# Varying a minibinder against a Methanosarcina desulfoferrodoxin-domain protein

How does a helical binder cover exposed hydrophobic side chains when charged ones lie all around them? This site on the desulfoferrodoxin ferrous iron-binding domain-containing protein from Methanosarcina mixes both across its strands and loops, and any charge shielded from water needs a partner.

Target sequence: MAEEKINKPSDSKNLTEGEKKHVPAIHVPKTIIAGEPFDVIVEVGLIPHVMEEKHHIEWIELYLNDKKIGKVELSLHKNKKAEATFTVEADKSLAEKESKLRALESCNIHGLWEEFMTIRMS

Starting 68-residue minibinder: QQQYYSQADYEAFARVFERNVRGRSDYRRLEQYFIERGDQENLRILKDIVYEFRFNNPAFRRAYEADA

This is the structural model for those sequences.
């Protein structure tokens, strides 16, 4: 079986039309305190992706330092926009260290897409 | 970490946003305006501002989410 390709932009300043609609956008609070819960909102993408029966985003996953935080299954009944909110509870030991967020999403037509963001918790 | 816009541009936009955007409908009109023009820089500024307000302003978040 062929290995499934995960797409990502090659140049974040010059996005193609497909990249604009598919690359996950990760949103975090400006102040994040390790040991306290915080929300992360992931939307798909810079230009909203359609949510229609024949063409839609199936799910969104979030990872912190390569550990899965969660997976949100999207449904056409409940989701008019491809967006998911994750509540993250990071260990206090991560204070004053760089951490890596990763969002992964699946389009039923255009496959898997990912994006990364470096954050630093207080 | 790369910046797509200056802090001065962000702050100027945020002042306009605060005066003029009351919820989801107002946000969607601005989002559409920049999408139609291919204005990636201002679209990114707009998104960063709306998420800052959603994260840090409970009254705005409630109004945003209640607005169809």
């Amino acid at each position: 079986m062929a290995e499934e390709k995960i797409n990502k932009p090659s140049d974040s300043k010059n996005l193609t039309e497909g990249e604009k609609k598919h690359v996950p956008a990760i949103h975090v609070p400006k102040t994040i305190i390790a040991g306290e819960p915080f929300d992360v909102i992931v939307e798909v993408g810079l230009i909203p992706h359609v949510m229609e029966e024949k063409h839609h985003i199936e799910w969104i996953e979030l990872y912190l330092n390569d550990k899965k935080i969660g997976k949100v299954e999207l449904s056409l009944h409940k989701n008019k926009k491809a967006e998911a909110t994750f509540t993250v509870e990071a260990d206090k030991s991560l204070a004053e260290k760089e951490s890596k967020l990763r969002a992964l999403e699946s389009c039923n037509i255009h496959g898997l897409w990912e994006e990364f963001m470096t954050i630093r918790m207080s | 970490q790369q910046q797509y816009y200056s802090q001065a541009d962000y702050e100027a936009f945020a002042r306009v946003f605060e005066r003029n955007v009351r919820g989801r409908s107002d946000y969607r009109r601005l989002e559409q305006y920049f999408i139609e023009r291919g204005d990636q820089e201002n679209l990114r500024i707009l998104k960063d501002i709306v998420y800052e307000f959603r994260f840090n302003n409970p009254a705005f978040r409630r109004a945003y989410e209640a607005d169809a």

All structures and binding effects here are model predictions, so experiments might show something different. Each variant is built on and compared with the template, the best design so far.

## 1. R28E

R28E in the binder produces tighter predicted binding than the starting design. Arg28 has no lasting target contact, whereas Glu28 grazes target Lys81, and binder Glu31 gains a salt bridge to that lysine. Reversing the charge probably makes this part of helix 2 more hospitable to a cation. The variant becomes the template.

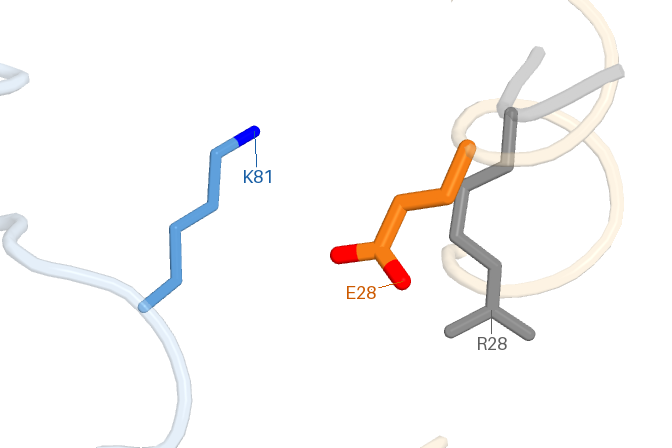
R28E near target Lys81, with the old side chain gray, the new one orange and target residues blue. In every panel, a dashed line is a polar contact in that particular model; some don't hold up in repeat predictions, and the text doesn't count them.

## 2. F55W

Computationally, the binder carrying F55W binds less favorably than the template. Phe55, in helix 3, rests against target His27, Val28, Pro29, Asp39 and Ile41. Tryptophan keeps all but Asp39, yet the binder shifts, losing its salt bridges to target Lys81 and Glu83. The larger ring seems to fit only by displacing the binder. Phe55 stays.

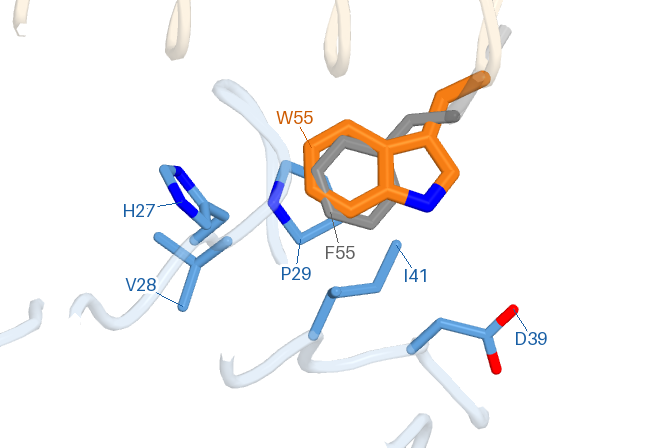
F55W beside target His27, Val28, Pro29, Asp39 and Ile41.

## 3. E31R

The predicted grip of the E31R variant loosens sharply. Binder Glu31 lies against target Pro48 and pairs with Lys81, despite the like charge of target Glu43 nearby. The variant cannot be placed reliably, so repulsion between arginine and Lys81 is only an inference. Glu31 stays.

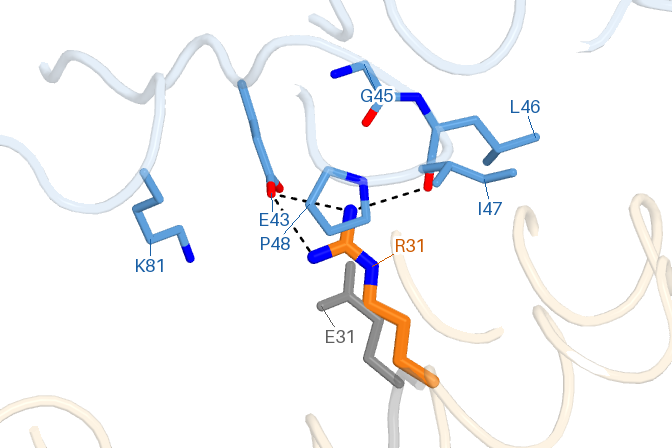
E31R amid target Glu43, Ile47, Pro48 and Lys81.

## 4. F55H

F55H produces far looser modelled binding than the template. His55 holds none of phenylalanine's contacts, the binder moves, and salt bridges to target Lys81 and Asp39 disappear. A smaller, more polar ring apparently suits this largely nonpolar patch poorly. The template is unchanged.

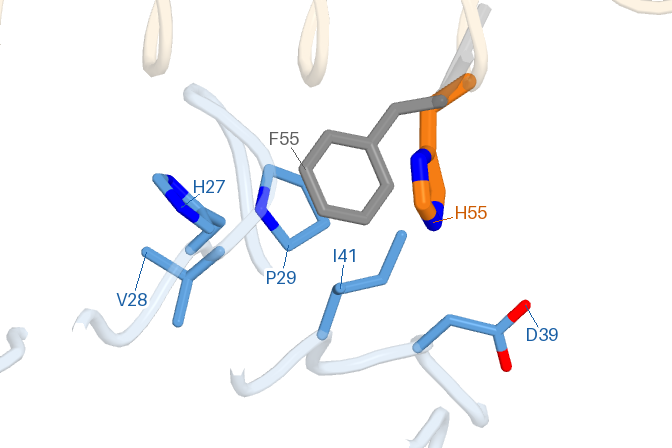
F55H with target His27, Val28, Pro29, Asp39 and Ile41.

## 5. Y51L

The binder carrying Y51L is computed to bind much less favorably than the template. Tyr51 lies across target His27, Ile41 and Glu43 and hydrogen-bonds to the glutamate. The variant finds no dependable placement, perhaps because leucine offers neither a flat ring nor a side-chain donor. It is set aside.

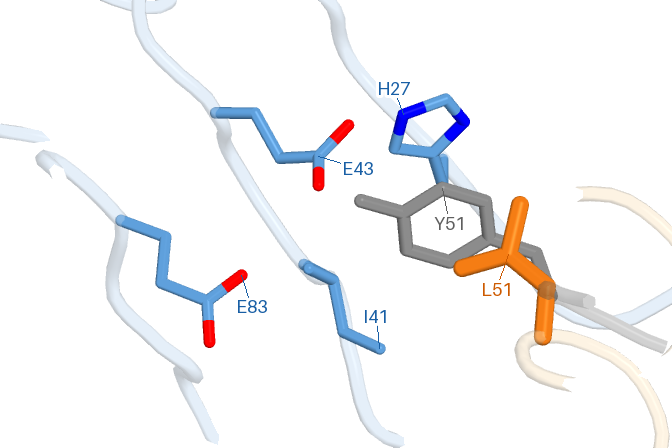
Y51L facing target His27, Ile41, Glu43 and Glu83.

## 6. F55S

With F55S, the expected grip weakens greatly. Ser55 makes no persistent contact, and the binder again shifts and gives up its salt bridges to target Lys81 and Asp39. Serine is presumably too short and polar to cover phenylalanine's patch. The template stands.

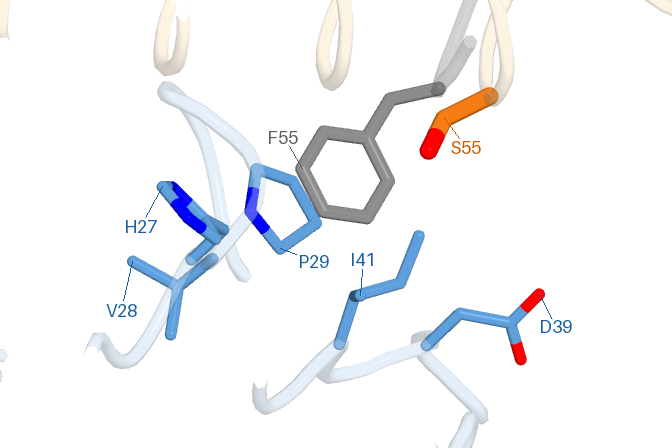
F55S near target His27, Val28, Pro29, Asp39 and Ile41.

## 7. E28D and R54S

Together, E28D and R54S produce much looser predicted binding. In the template, Glu28 brushes target Lys81 and Arg54 forms a salt bridge with target Glu83. Aspartate shortens the reach and serine removes the charge, but the variant has no trustworthy placement, and their effects cannot be separated. Neither is kept.

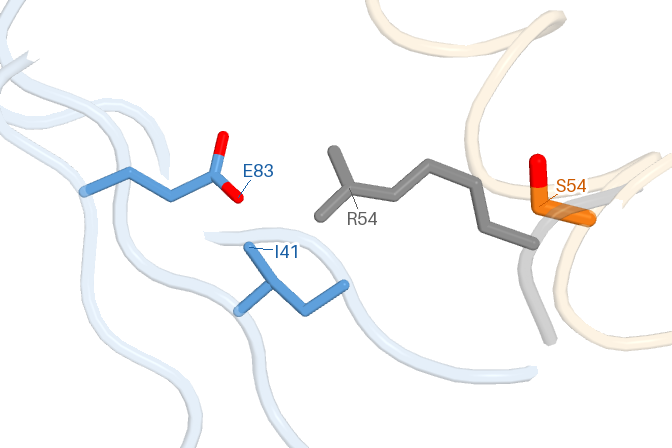
R54S beside target Ile41 and Glu83.

## 8. G23S and A68Q

Computationally, the binder carrying G23S and A68Q binds comparably to the template. Before and after, binder position 23 has no stable target contact and position 68 only skims target Lys80. These loop positions appear peripheral, and the template is retained.

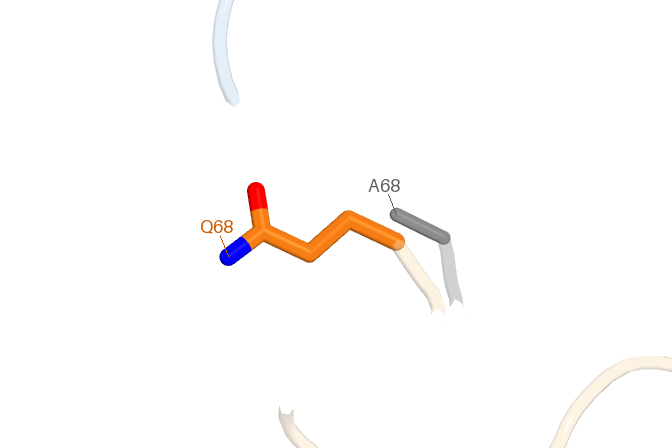
A68Q, with no target residue close enough to draw.

## 9. Q40Y

The modelled grip of the Q40Y variant tightens. Gln40, in helix 3, hardly reaches target Lys20, while Tyr40 settles against both Lys20 and Ile47. Binder Leu43 and Arg44 also gain contact with target Leu46. The broad ring plausibly covers the isoleucine and the lysine's hydrocarbon stem better than an amide can. This variant becomes the template.

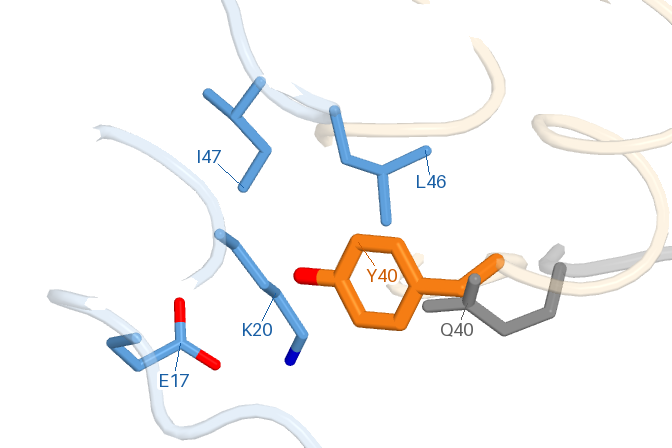
Q40Y among target Glu17, Lys20, Leu46 and Ile47.

## 10. I35L

I35L produces looser predicted binding than the template. Both isomers sit against target Ile47 from helix 2, so the contacts do not explain the difference, although branching may affect the fit. Ile35 stays.

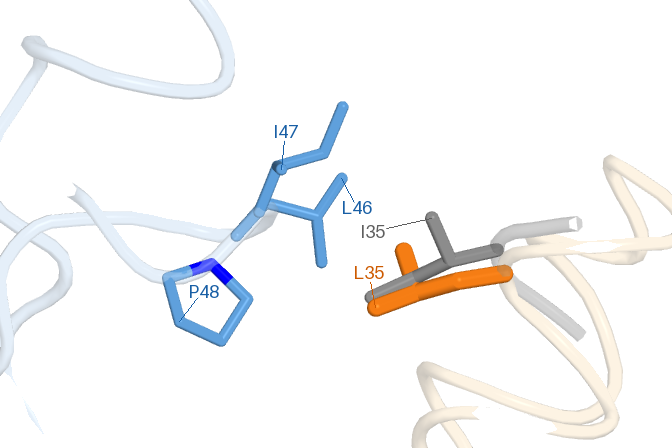
I35L near target Leu46, Ile47 and Pro48.

## 11. Y27W

The binder carrying Y27W is expected to bind about as well as the template. Either ring merely grazes target Lys81. Binder Tyr40 and Lys47 gain contacts with target Leu46, without evident benefit. The substitution is not kept.

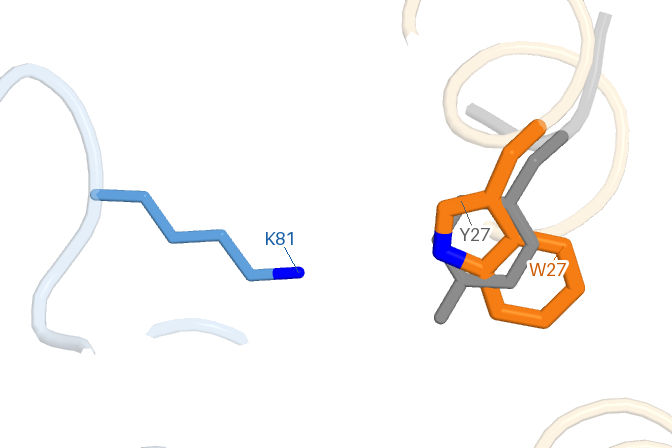
Y27W beside target Lys81.

## 12. Y27V and R54K

With Y27V and R54K, the computed grip loosens greatly. Val27 loses tyrosine's faint contact with target Lys81, and Lys54 only brushes target Ile41 and Glu83, without arginine's salt bridge. Binder Glu31 also leaves target Pro48. Positive charge alone may not replace arginine's reach, although either substitution could contribute. Both are dropped.

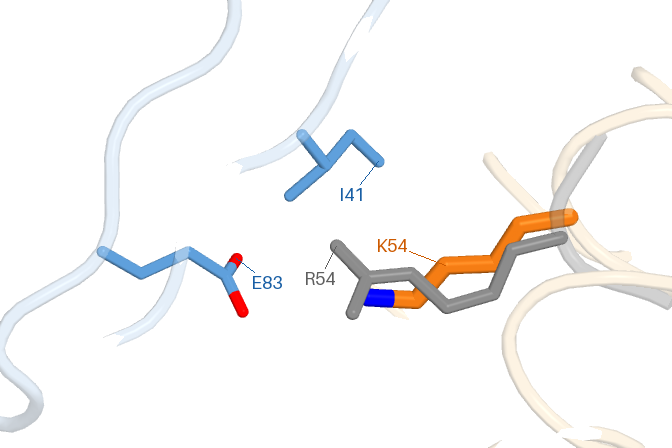
R54K near target Ile41 and Glu83.

## 13. Y4F

Y4F produces predicted binding roughly equivalent to the template's. Tyr4, in the binder's opening loop, hydrogen-bonds to the backbone of target Ser12, while Phe4 has no lasting contact. That bond seems to add little, possibly because water can replace it. The template keeps Tyr4.

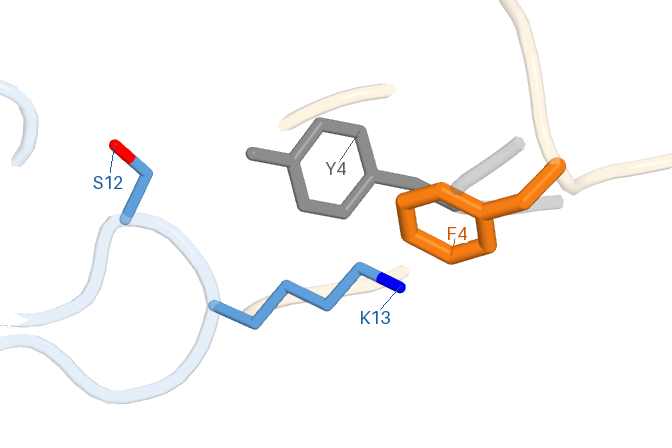
Y4F beside target Ser12 and Lys13.

## 14. Y27F and R54H

Computationally, the binder carrying Y27F and R54H binds less favorably than the template. Phe27 still skims target Lys81, but His54 exchanges the salt bridge to target Glu83 for a glancing contact with Ile41. New hydrogen bonds to the target backbone at Leu46 and Lys30 apparently do not compensate. The lost bridge is a plausible cause, though not isolated here. Neither substitution is kept.

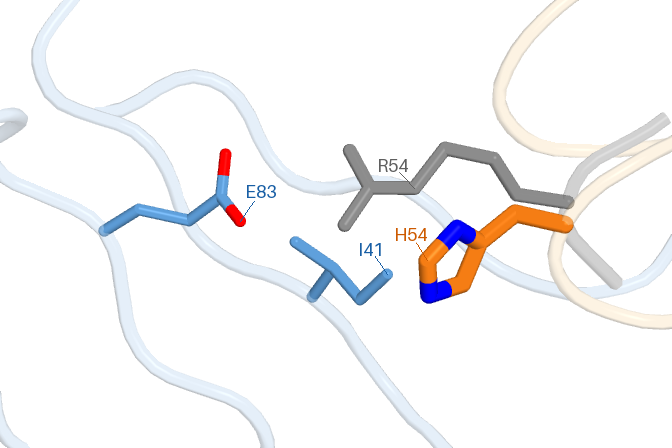
R54H with target Ile41 and Glu83.

## 15. Q2W and F55G

The predicted grip of the variant with Q2W and F55G weakens sharply. In the template, Gln2 leans on target Lys13 and Phe55 covers the patch around target Pro29. The variant has no reliable placement. Losing the phenyl ring fits the earlier results at position 55, but Trp2 may also matter. The template stands.

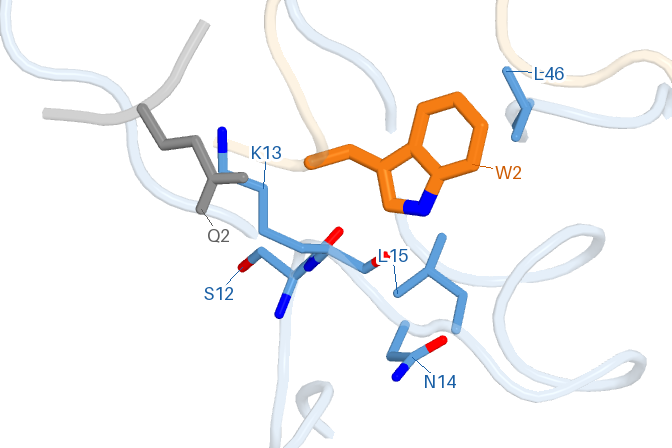
Q2W, laid onto the earlier design's pose, near target Ser12, Lys13, Asn14, Leu15 and Leu46.

## 16. I35M and K47N

I35M and K47N produce far looser modelled binding. Met35 meets target Pro48 instead of Ile47. Binder Asn47, shorter than lysine and neutral, loses the salt bridge to target Glu43 and the contact with Leu46. The binder shifts, and its Tyr40 leaves target Lys20. Either substitution could be responsible, and both are dropped.

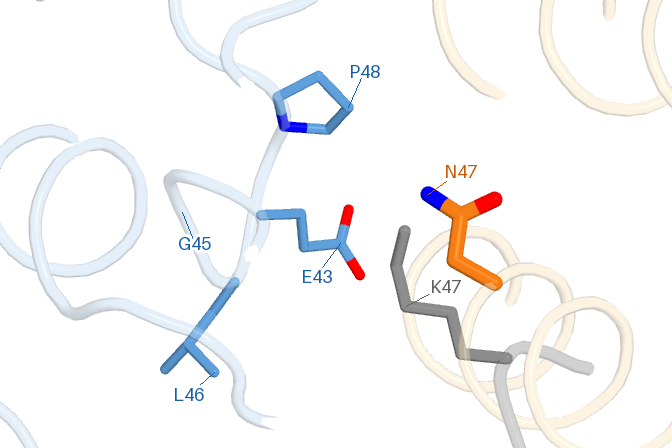
K47N amid target Glu43, Gly45, Leu46 and Pro48.

## 17. D48P and Y51H

The binder carrying D48P and Y51H is computed to bind more favorably than the template. Binder Pro48 lightly touches target His27, where Asp48 had no stable contact. His51 keeps tyrosine's contacts with target His27 and Ile41 and its hydrogen bond to Glu43, though not the one to Glu83. Binder Gln1 also gains contacts with target Ile26 and Glu115.

Unlike leucine, histidine preserves a flat, hydrogen-bonding ring, which may explain why it is accommodated. Proline removes a negative charge and could bend helix 3. Neither can be credited alone, and both are carried forward.

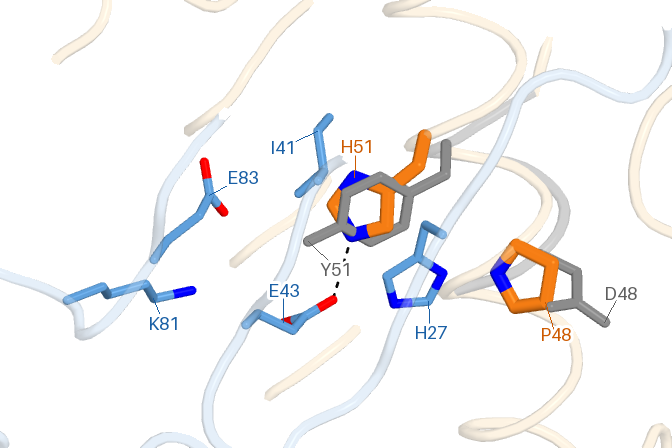
Y51H and D48P near target His27, Ile41, Glu43, Lys81 and Glu83.

## The final design and what the target wants

The best design combines R28E, Q40Y, D48P and Y51H, and its predicted binding is far better than the starting design's.

Final sequence: QQQYYSQADYEAFARVFERNVRGRSDYERLEQYFIERGDYENLRILKPIVHEFRFNNPAFRRAYEADA

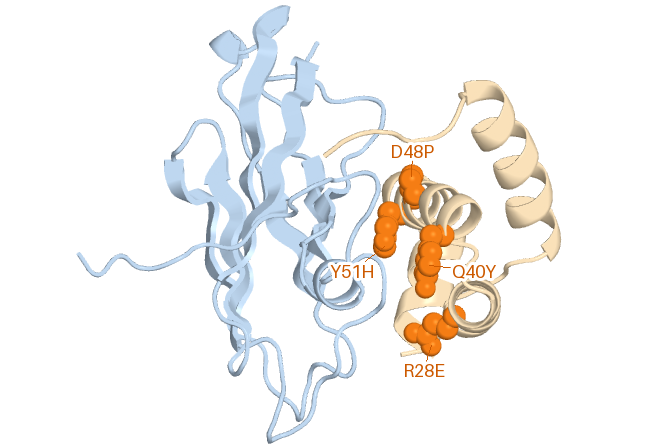
The final complex, with the target pale blue, the binder pale orange and side chains that differ from the start as orange spheres.

The predictions favor a row of rings along the binder's helix 3. Tyr40 covers target Lys20, Leu46 and Ile47. Position 51 suits a hydrogen-bonding ring, histidine or tyrosine, facing target His27, Ile41 and Glu43. Position 55 prefers phenylalanine against the patch around target Pro29. On helix 2, isoleucine at position 35 is favored over leucine against target Ile47.

They also favor complementary charges around this core: binder Glu28 and Glu31 toward target Lys81, binder Lys47 toward target Glu43, and binder Arg54 toward target Glu83. Support for Lys47 and Arg54 comes only from paired substitutions.

In the binder, the predictions argue against arginine at 28 or 31, leucine at 51, and a larger or more polar side chain at 55. Positions 4, 23, 27 and 68 tolerate at least some substitution, with no predicted gain.